Shaping a nanobody against a DUF5333 protein

An aspartate, lodged in a helix beside leucines and alanines, is the most distinctive residue of this site. The target is a DUF5333 domain-containing protein from Pararhodobacter zhoushanensis, and the binder is a nanobody that reaches it mainly through the CDR1 and CDR3 loops.

Target sequence: MSIKHAAFGAVVAATLGIAAPVQATSQEEINATLQADPQIWRDLFSLAVADEIRKNCETIEARTLRATGFVLGLYNEARSRGYSRQEIRAFQTADSTETRMRAEVMAYFAEHGVREGAPDTYCALGLSEIAAGSQAGELLRAR

Starting nanobody: EVQLVESGGGLVQAGGSLRLSCVASGITFLYLIMAWYRQPPGNERDWVATIIGEKIKYADSVKGRFTVSRDNAKNTLYLQMNSLEPEDTATYYCWDFLSDIWGQGTLVTVSS

This is the structural model for those sequences.
Amino acid sequence: MSIKHAAFGAVVAATLGIAAPVQATSQEEINATLQADPQIWRDLFSLAVADEIRKNCETIEARTLRATGFVLGLYNEARSRGYSRQEIRAFQTADSTETRMRAEVMAYFAEHGVREGAPDTYCALGLSEIAAGSQAGELLRAR
Amino acid sequence: EVQLVESGGGLVQAGGSLRLSCVASGITFLYLIMAWYRQPPGNERDWVATIIGEKIKYADSVKGRFTVSRDNAKNTLYLQMNSLEPEDTATYYCWDFLSDIWGQGTLVTVSS
């Protein structure tokens, strides 16, 4: 159980001395928590890798139904931890999230021979991910 | 801050055309399911079109006149509206299924 589920609520504090909203969890704390979550972060990373491959490789496309289910699963997991849809969206689009994600994706691509401006290197990685059945590869198919 | 931003509304003569844009931020896979809605003055919000990945469905009232498209590089959803009629006058909203977030809306006025 997340410590955040136990800590908050002005109404709660007024009734039992149960953890008061003396602190509302800030969006910055939510972002940091979700960025540090191994499952959430790995899933988001897989989406980012697949997204970048399909945008730069004309012969690889999204498996739309599979990707929709995957993204719904990610949202449902974060929702089950007590975050609102709006808080999850704010995490996804936060500058700190995007900066960290970009750095990690770029490092992954460099490790696997991807070069900016060279679509065939994105296609090669995409085919490799599909063949390996990785999380990212499961979101993609060759046309 | 607002994560969906509509633009392109305005005043147009009947029979004219407008192109609405809805800009989203972040990973484009996160916006696989989006929709356009409209709210005519004094009325409830009506469904216009839904996009799921590359598949698009339209309300009967706009089919053949409106076209949805998406530019993944710009993370932008478009609504091309042709053969506009006065009954198309409304505030148009884009909506993201996953987050249940609406844009601020853009007003389209079609004069006869």
């Amino acid at each position: 159980m997340s410590i955040k589920h136990a800590a908050f609520g002005a109404v709660v504090a007024a009734t039992l001395g149960i953890a008061a909203p003396v602190q509302a969890t800030s969006q910055e704390e939510i972002n940091a928590t979700l960025q540090a979550d191994p499952q959430i972060w790995r899933d988001l990373f897989s989406l980012a890798v697949a997204d970048e491959i399909r945008k730069n490789c004309e012969t690889i496309e999204a498996r739309t139904l599979r990707a929709t289910g995957f993204v719904l699963g990610l949202y449902n997991e974060a929702r089950s931890r007590g975050y609102s849809r709006q808080e999850i969206r704010a995490f996804q689009t936060a500058d700190s999230t995007e900066t960290r994600m970009r750095a990690e994706v770029m490092a992954y691509f460099a490790e696997h021979g991807v070069r900016e401006g060279a679509p065939d290197t994105y296609c090669a990685l995409g085919l490799s991910e599909i063949a390996a059945g990785s999380q990212a590869g499961e979101l993609l198919r060759a046309r | 801050e607002v994560q969906l931003v509509e633009s392109g509304g305005g005043l147009v003569q009947a029979g004219g055309s407008l192109r609405l844009s809805c800009v989203a931020s972040g990973i484009t896979f996160l916006y696989l399911i989006m929709a356009w809605y409209r709210q005519p003055p004094g009325n409830e919000r009506d469904w216009v079109a839904t996009i799921i990945g590359e598949k698009i469905k339209y309300a009967d009232s706009v089919k053949g006149r409106f076209t949805v498209s998406r530019d993944n590089a710009k993370n932008t959803l478009y609504l091309q509206m042709n053969s506009l009629e006065p009954e198309d006058t409304a505030t148009y909203y884009c909506w993201d299924f996953l987050s249940d977030i609406w844009g601020q809306g853009t007003l389209v006025t079609v004069s006869s």

Every structure and outcome here is a computed prediction, judged at the interface and not measured. Residues are numbered sequentially along each chain, not by an antibody scheme. Each step makes one or two swaps in the template, meaning the best nanobody so far, and is compared with it.

1. Problem: Binder Tyr31 in CDR1 packs and hydrogen-bonds against target Arg89, while Asp100 in CDR3 rests on target Arg85. Is Y31F/D100E a good or bad idea for predicted binding? Solution: A bad idea; predicted binding drops, and the template stays. Glu100 forms a salt bridge with Arg85, but Phe31, lacking the hydroxyl, has no steady contact. That loss may outweigh the new bridge, though neither swap is tested alone.

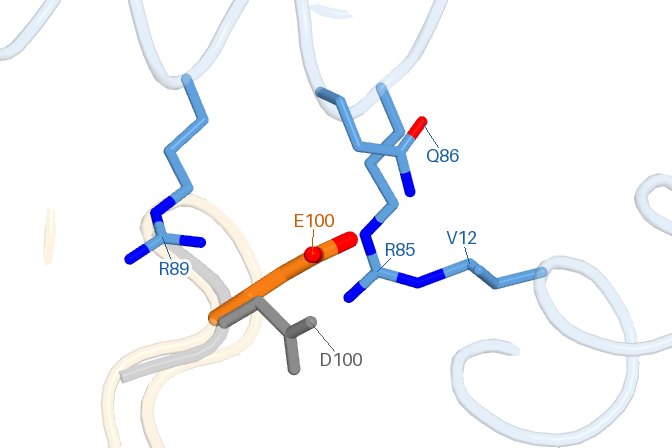
D100E near target Arg85, Gln86 and Arg89, with the old binder laid onto the new pose, the old side chain gray, the new one orange and target residues blue. In every panel, a dashed line is a polar contact in that particular model; the text counts only contacts that most of the models share.

2. Problem: In CDR1, Phe29 lies against target Leu47, Ala50, Asp51, Arg54, Ala62 and Ala67, and its backbone hydrogen-bonds to Asp51. Where does F29N stand relative to the template? Solution: Far behind in predicted binding, so Phe29 stays. The variant has no reliable pose. A small polar amide is probably a poor filling for this largely nonpolar pocket.

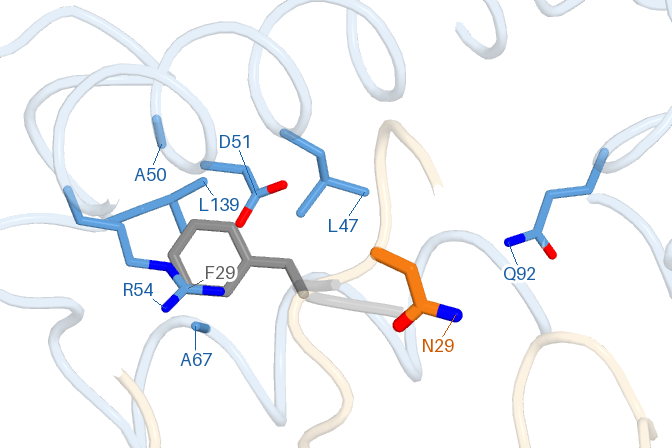
F29N among target Leu47, Ala50, Asp51, Arg54 and Ala67.

3. Problem: Leu98 in CDR3 nestles against target Val71, Leu72 and Tyr75, with a backbone hydrogen bond to Arg85. Does L98Q leave predicted binding intact? Solution: No, it severely impairs it, and the swap is dropped. No convincing placement emerges. Glutamine likely pays to shed water against this greasy patch, and it lacks leucine's branched shape.

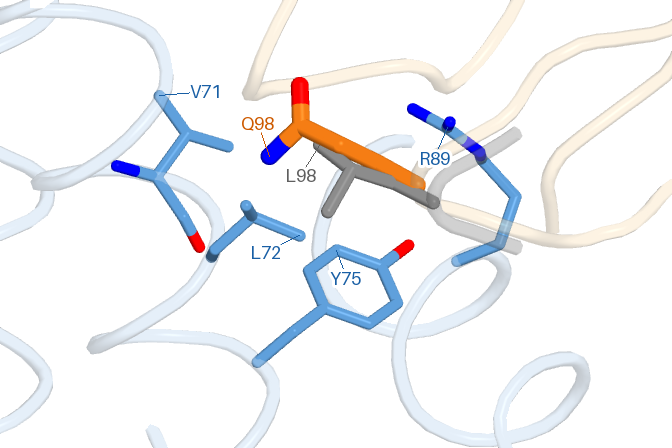
L98Q laid onto the earlier design's pose, beside target Val71, Leu72 and Tyr75.

4. Problem: Binder Asp96, also in CDR3, has no steady contact, while Leu98 covers the patch just described. What is the expected affinity change for D96L/L98G? Solution: A large predicted decrease, so neither swap is kept. The pose is again uncertain. Removing the side chain at 98 plausibly leaves the patch bare, but the effect of losing the charge at 96 cannot be separated out.

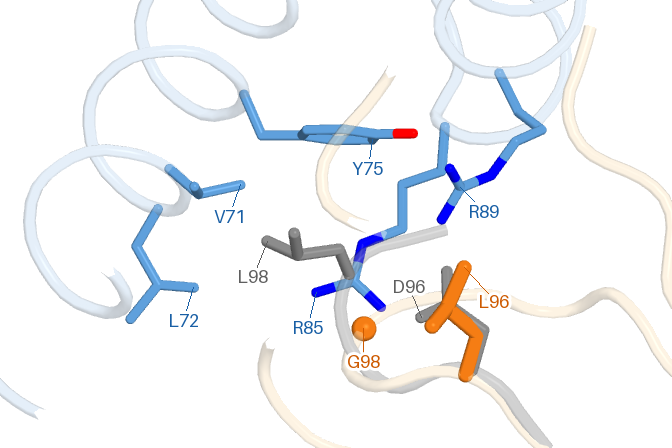
D96L/L98G laid onto the earlier design's pose, near target Val71, Leu72, Tyr75, Arg85 and Arg89.

5. Problem: Ile27 in CDR1 leans on target Leu44, Ala48 and Asp51. Is I27A a good idea for modelled binding? Solution: No; modelled binding falls, and Ile27 remains. The variant cannot be placed with confidence. Alanine's lone methyl is probably too short to reach along the target helix.

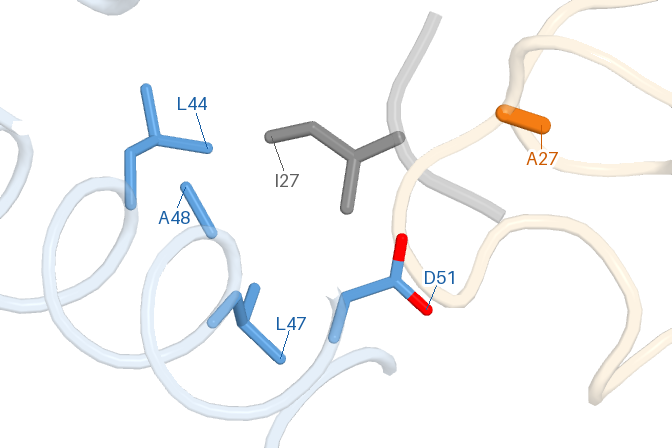
I27A facing target Leu44, Leu47, Ala48 and Asp51.

6. Problem: Leu30 in CDR1 touches target Gln92. Where does L30N stand against the template? Solution: Behind it in predicted binding, so the swap is discarded. No dependable pose results. An amide might seem a natural partner for glutamine, but target Leu44, Leu47 and Val71 are also nearby and may favor a nonpolar neighbor.

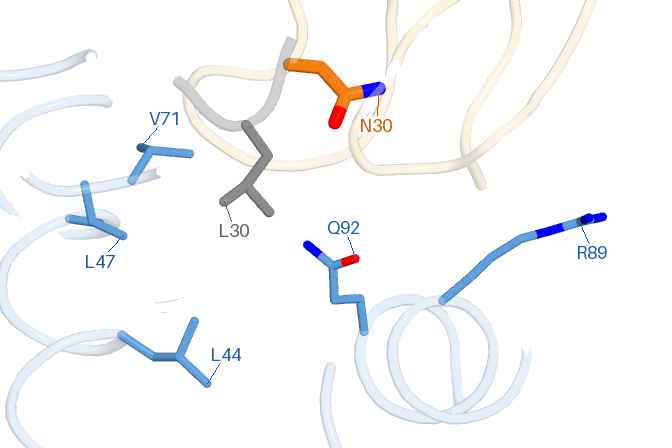
L30N amid target Leu44, Leu47, Val71, Arg89 and Gln92.

7. Problem: Binder Ile27 still rests on target Leu44, Ala48 and Asp51. Does I27V, which removes a single carbon, leave predicted binding intact? Solution: No, it impairs it, and the template stands. Val27 only grazes Asp51, and the pose shifts, bringing binder Trp95 and Phe97 against target Arg85. As with alanine, insufficient reach is the likely cause.

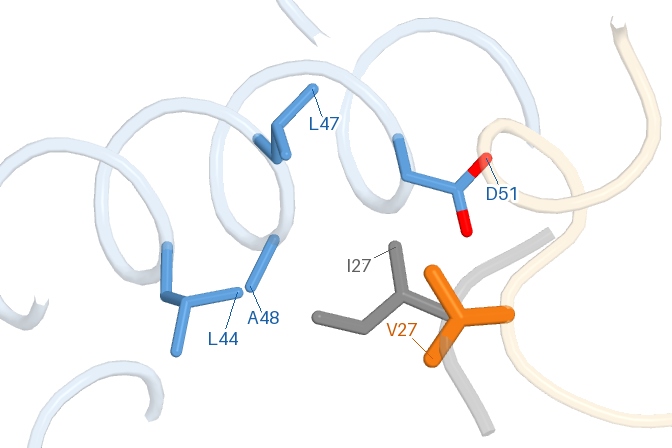
I27V beside target Leu44, Leu47, Ala48 and Asp51.

8. Problem: Binder Phe29 fills the pocket between target Leu47 and Arg54, and Ile33 in CDR1 touches target Thr68. What is the expected affinity change for F29L/I33L? Solution: A predicted increase, and this variant becomes the template. Leu29 gives up Ala62 and Ala67 but keeps Leu47, Ala50, Asp51, Arg54 and the backbone bond. Leu33 reaches target Leu72 as well as Thr68, and binder Leu30 meets target Leu47. The loop may settle more snugly, though the credit belongs to the pair.

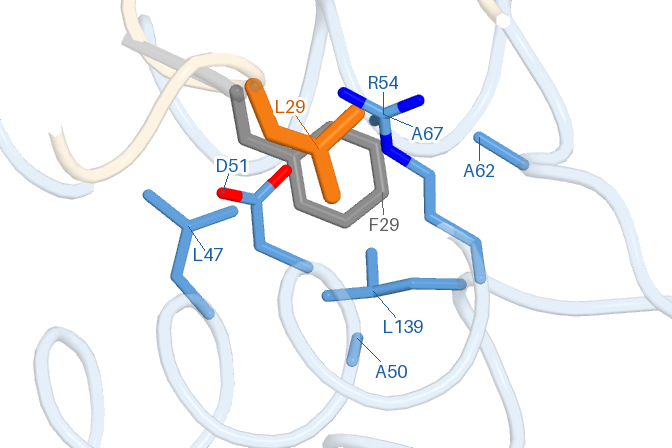
F29L among target Leu47, Ala50, Asp51, Arg54, Ala62 and Ala67.

9. Problem: Binder Leu29 now sits against target Leu47, Ala50, Asp51 and Arg54. Is L29M a good or bad idea? Solution: A very bad one; predicted binding drops sharply, so Leu29 stays. No trustworthy pose is found. Being nonpolar is apparently not enough: the pocket may prefer the firmer shape of leucine or phenylalanine to a flexible, unbranched chain.

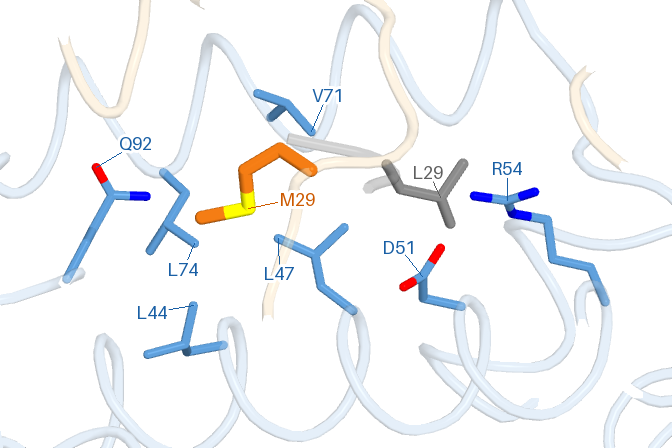
L29M near target Leu44, Leu47, Asp51 and Arg54.

10. Problem: Leu32 in CDR1 contacts target Ala67 and Thr68. Where does L32F stand relative to the template? Solution: Behind it in computed binding, and the swap is set aside. Phe32 keeps Thr68 and trades Ala67 for Val71, while binder Leu98 loses Val71 and Ile27 loses Leu44. Binder Leu30 moves from Leu47 to Leu44 and Val71, and Glu54 meets target Thr64. The larger ring seems to disturb its neighbors' packing.

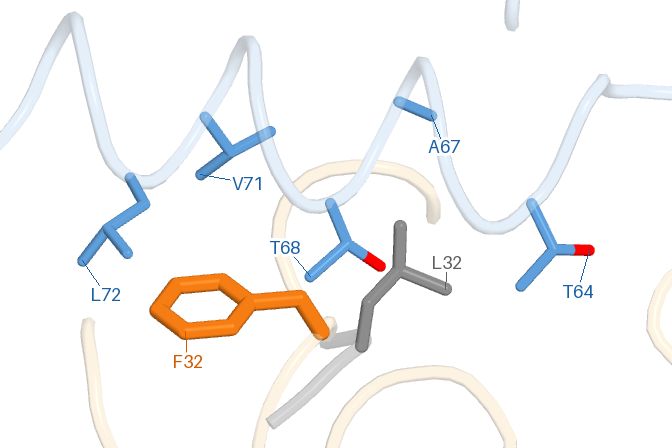
L32F beside target Thr64, Ala67, Thr68 and Val71.

11. Problem: Binder Ile27 now spans target Leu44, Leu47, Ala48 and Asp51, and Leu33 touches target Thr68 and Leu72. Does I27L/L33I leave predicted binding intact? Solution: Yes, essentially untouched, and with no gain the template is retained. Leu27 loses only Leu44, and Ile33 keeps both partners. Binder Leu30 gains target Val71, and Glu54 gains target Thr64. Both positions appear to tolerate either isomer, unless opposing effects cancel.

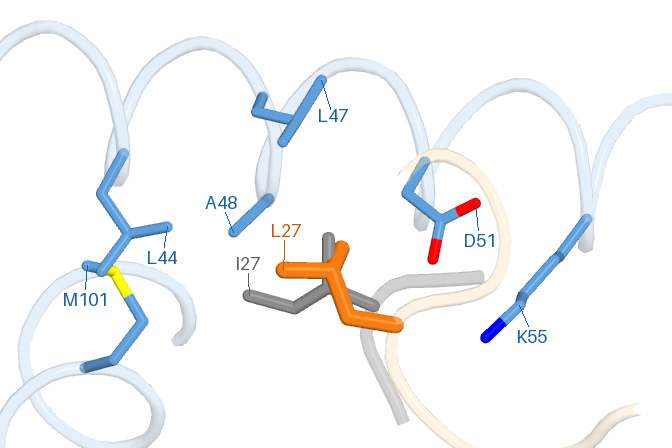
I27L against target Leu44, Leu47, Ala48 and Asp51.

12. Problem: Ser99 in CDR3 only brushes target Arg89 and Gln92. What is the expected affinity change for S99G? Solution: A predicted increase, so Gly99 joins the template. Glycine itself just skims target Tyr75, Arg85, Gln86 and Arg89. Elsewhere, the backbone of binder Leu30 gains a hydrogen bond to Arg89, and Asp100 gains one to Gln86. Extra room or flexibility probably lets these neighbors seat better.

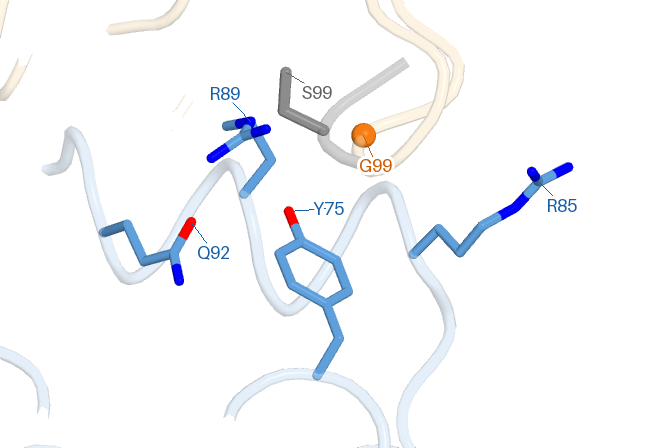
S99G near target Tyr75, Arg85, Arg89 and Gln92.

13. Problem: Binder Leu32 still lies on target Ala67 and Thr68. Is L32G a good idea for predicted binding? Solution: No; predicted binding plunges, and Leu32 stays. The variant finds no well-defined pose. Glycine probably strips away useful packing and loosens the loop. Together with phenylalanine's result, this suggests a spot sized for a medium side chain.

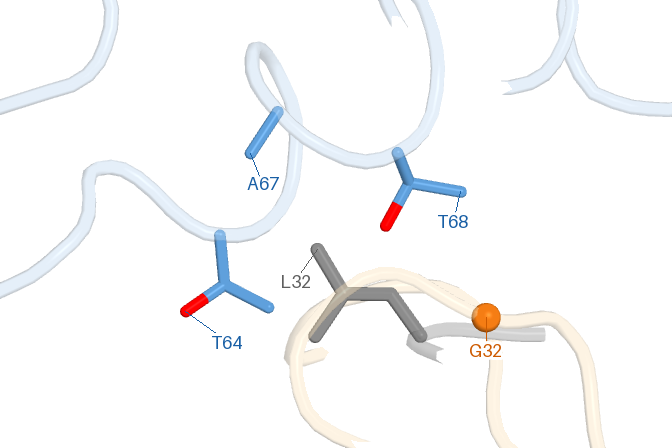
L32G facing target Thr64, Ala67 and Thr68.

14. Problem: Thr28 in CDR1 initially hydrogen-bonds to target Asp51 and Arg54, but in the current template holds only a backbone bond to Asp51. Where does T28G stand? Solution: Ahead in predicted binding, and it becomes the template. Gly28 keeps the backbone bond. Binder Gln3 packs against target Thr93, Leu30 packs against Arg89, and framework Asn75 hydrogen-bonds to target Lys55, although Asp100 loses contacts with Arg85 and Gln86. Shedding the side chain may let the nanobody settle closer.

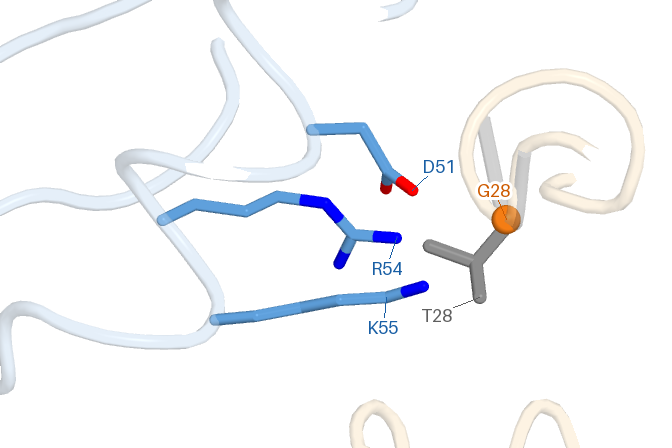
T28G beside target Asp51, Arg54 and Lys55.

15. Problem: Binder Leu33 touches target Thr68, and Leu98 rests on target Val71 and Leu72. Does L33F/L98M leave predicted binding intact? Solution: No, it badly impairs it, and both swaps are dropped. Phe33 spreads over Thr68, Val71 and Leu72, leaving Met98 with only Tyr75. The pose shifts: binder Tyr31 and Asn72 meet target Arg54, but Ile27 loses Leu44 and Leu47, and Gln3 loses Thr93. The ring may crowd out residue 98, though either swap could be responsible.

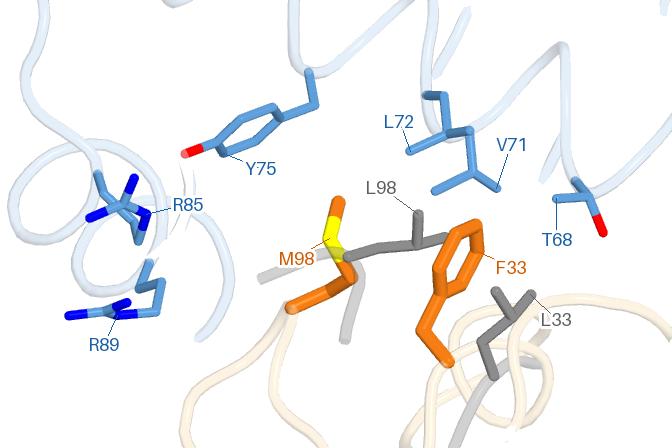
L33F/L98M near target Thr68, Val71, Leu72 and Tyr75.

The best design overall comes from step 14 and carries T28G/F29L/I33L/S99G. It is predicted to bind far better than the starting nanobody, with a confidently modelled interface.

Final nanobody: EVQLVESGGGLVQAGGSLRLSCVASGIGLLYLLMAWYRQPPGNERDWVATIIGEKIKYADSVKGRFTVSRDNAKNTLYLQMNSLEPEDTATYYCWDFLGDIWGQGTLVTVSS

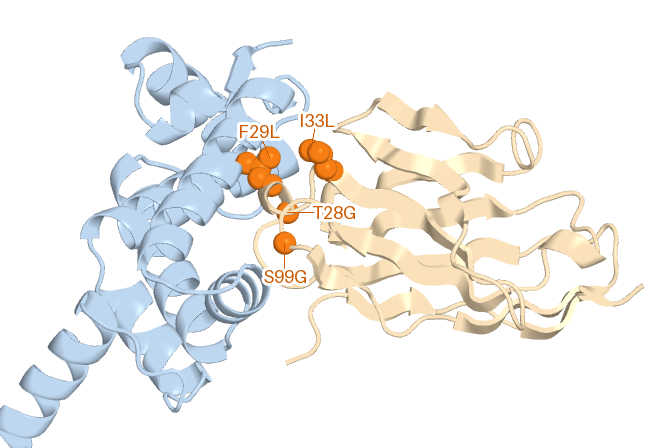
The whole final complex, with the target pale blue, the binder pale orange and side chains that differ from the start as orange spheres.

What does this target want? The predictions favor a CDR1 whose backbone at 28 and 29 hydrogen-bonds to target Asp51, flanked by well-fitted nonpolar side chains. That means isoleucine, or perhaps leucine, at binder position 27 along target Leu44, Leu47 and Ala48, and leucine at 29 between target Leu47 and Arg54. They also favor leucine at 30, leucine at 32 on target Ala67, leucine or isoleucine at 33 on Thr68, and leucine at 98 on Val71 and Leu72.

Glycine is favored at binder positions 28 and 99, where the replaced side chains were contributing little. Around target Arg89, the final model keeps binder Tyr31, a backbone bond from Leu30 and a salt bridge from Asp96, although Tyr31 and Asp96 are never swapped alone.

The predictions argue against polar amides at 29, 30 and 98, shorter side chains at 27, methionine at 29, and glycine or phenylalanine at 32. Every variant that replaces Leu98 fares far worse, and the one with a ring at 33 is among them. Matching each patch in size and shape appears to matter more than adding nonpolar bulk.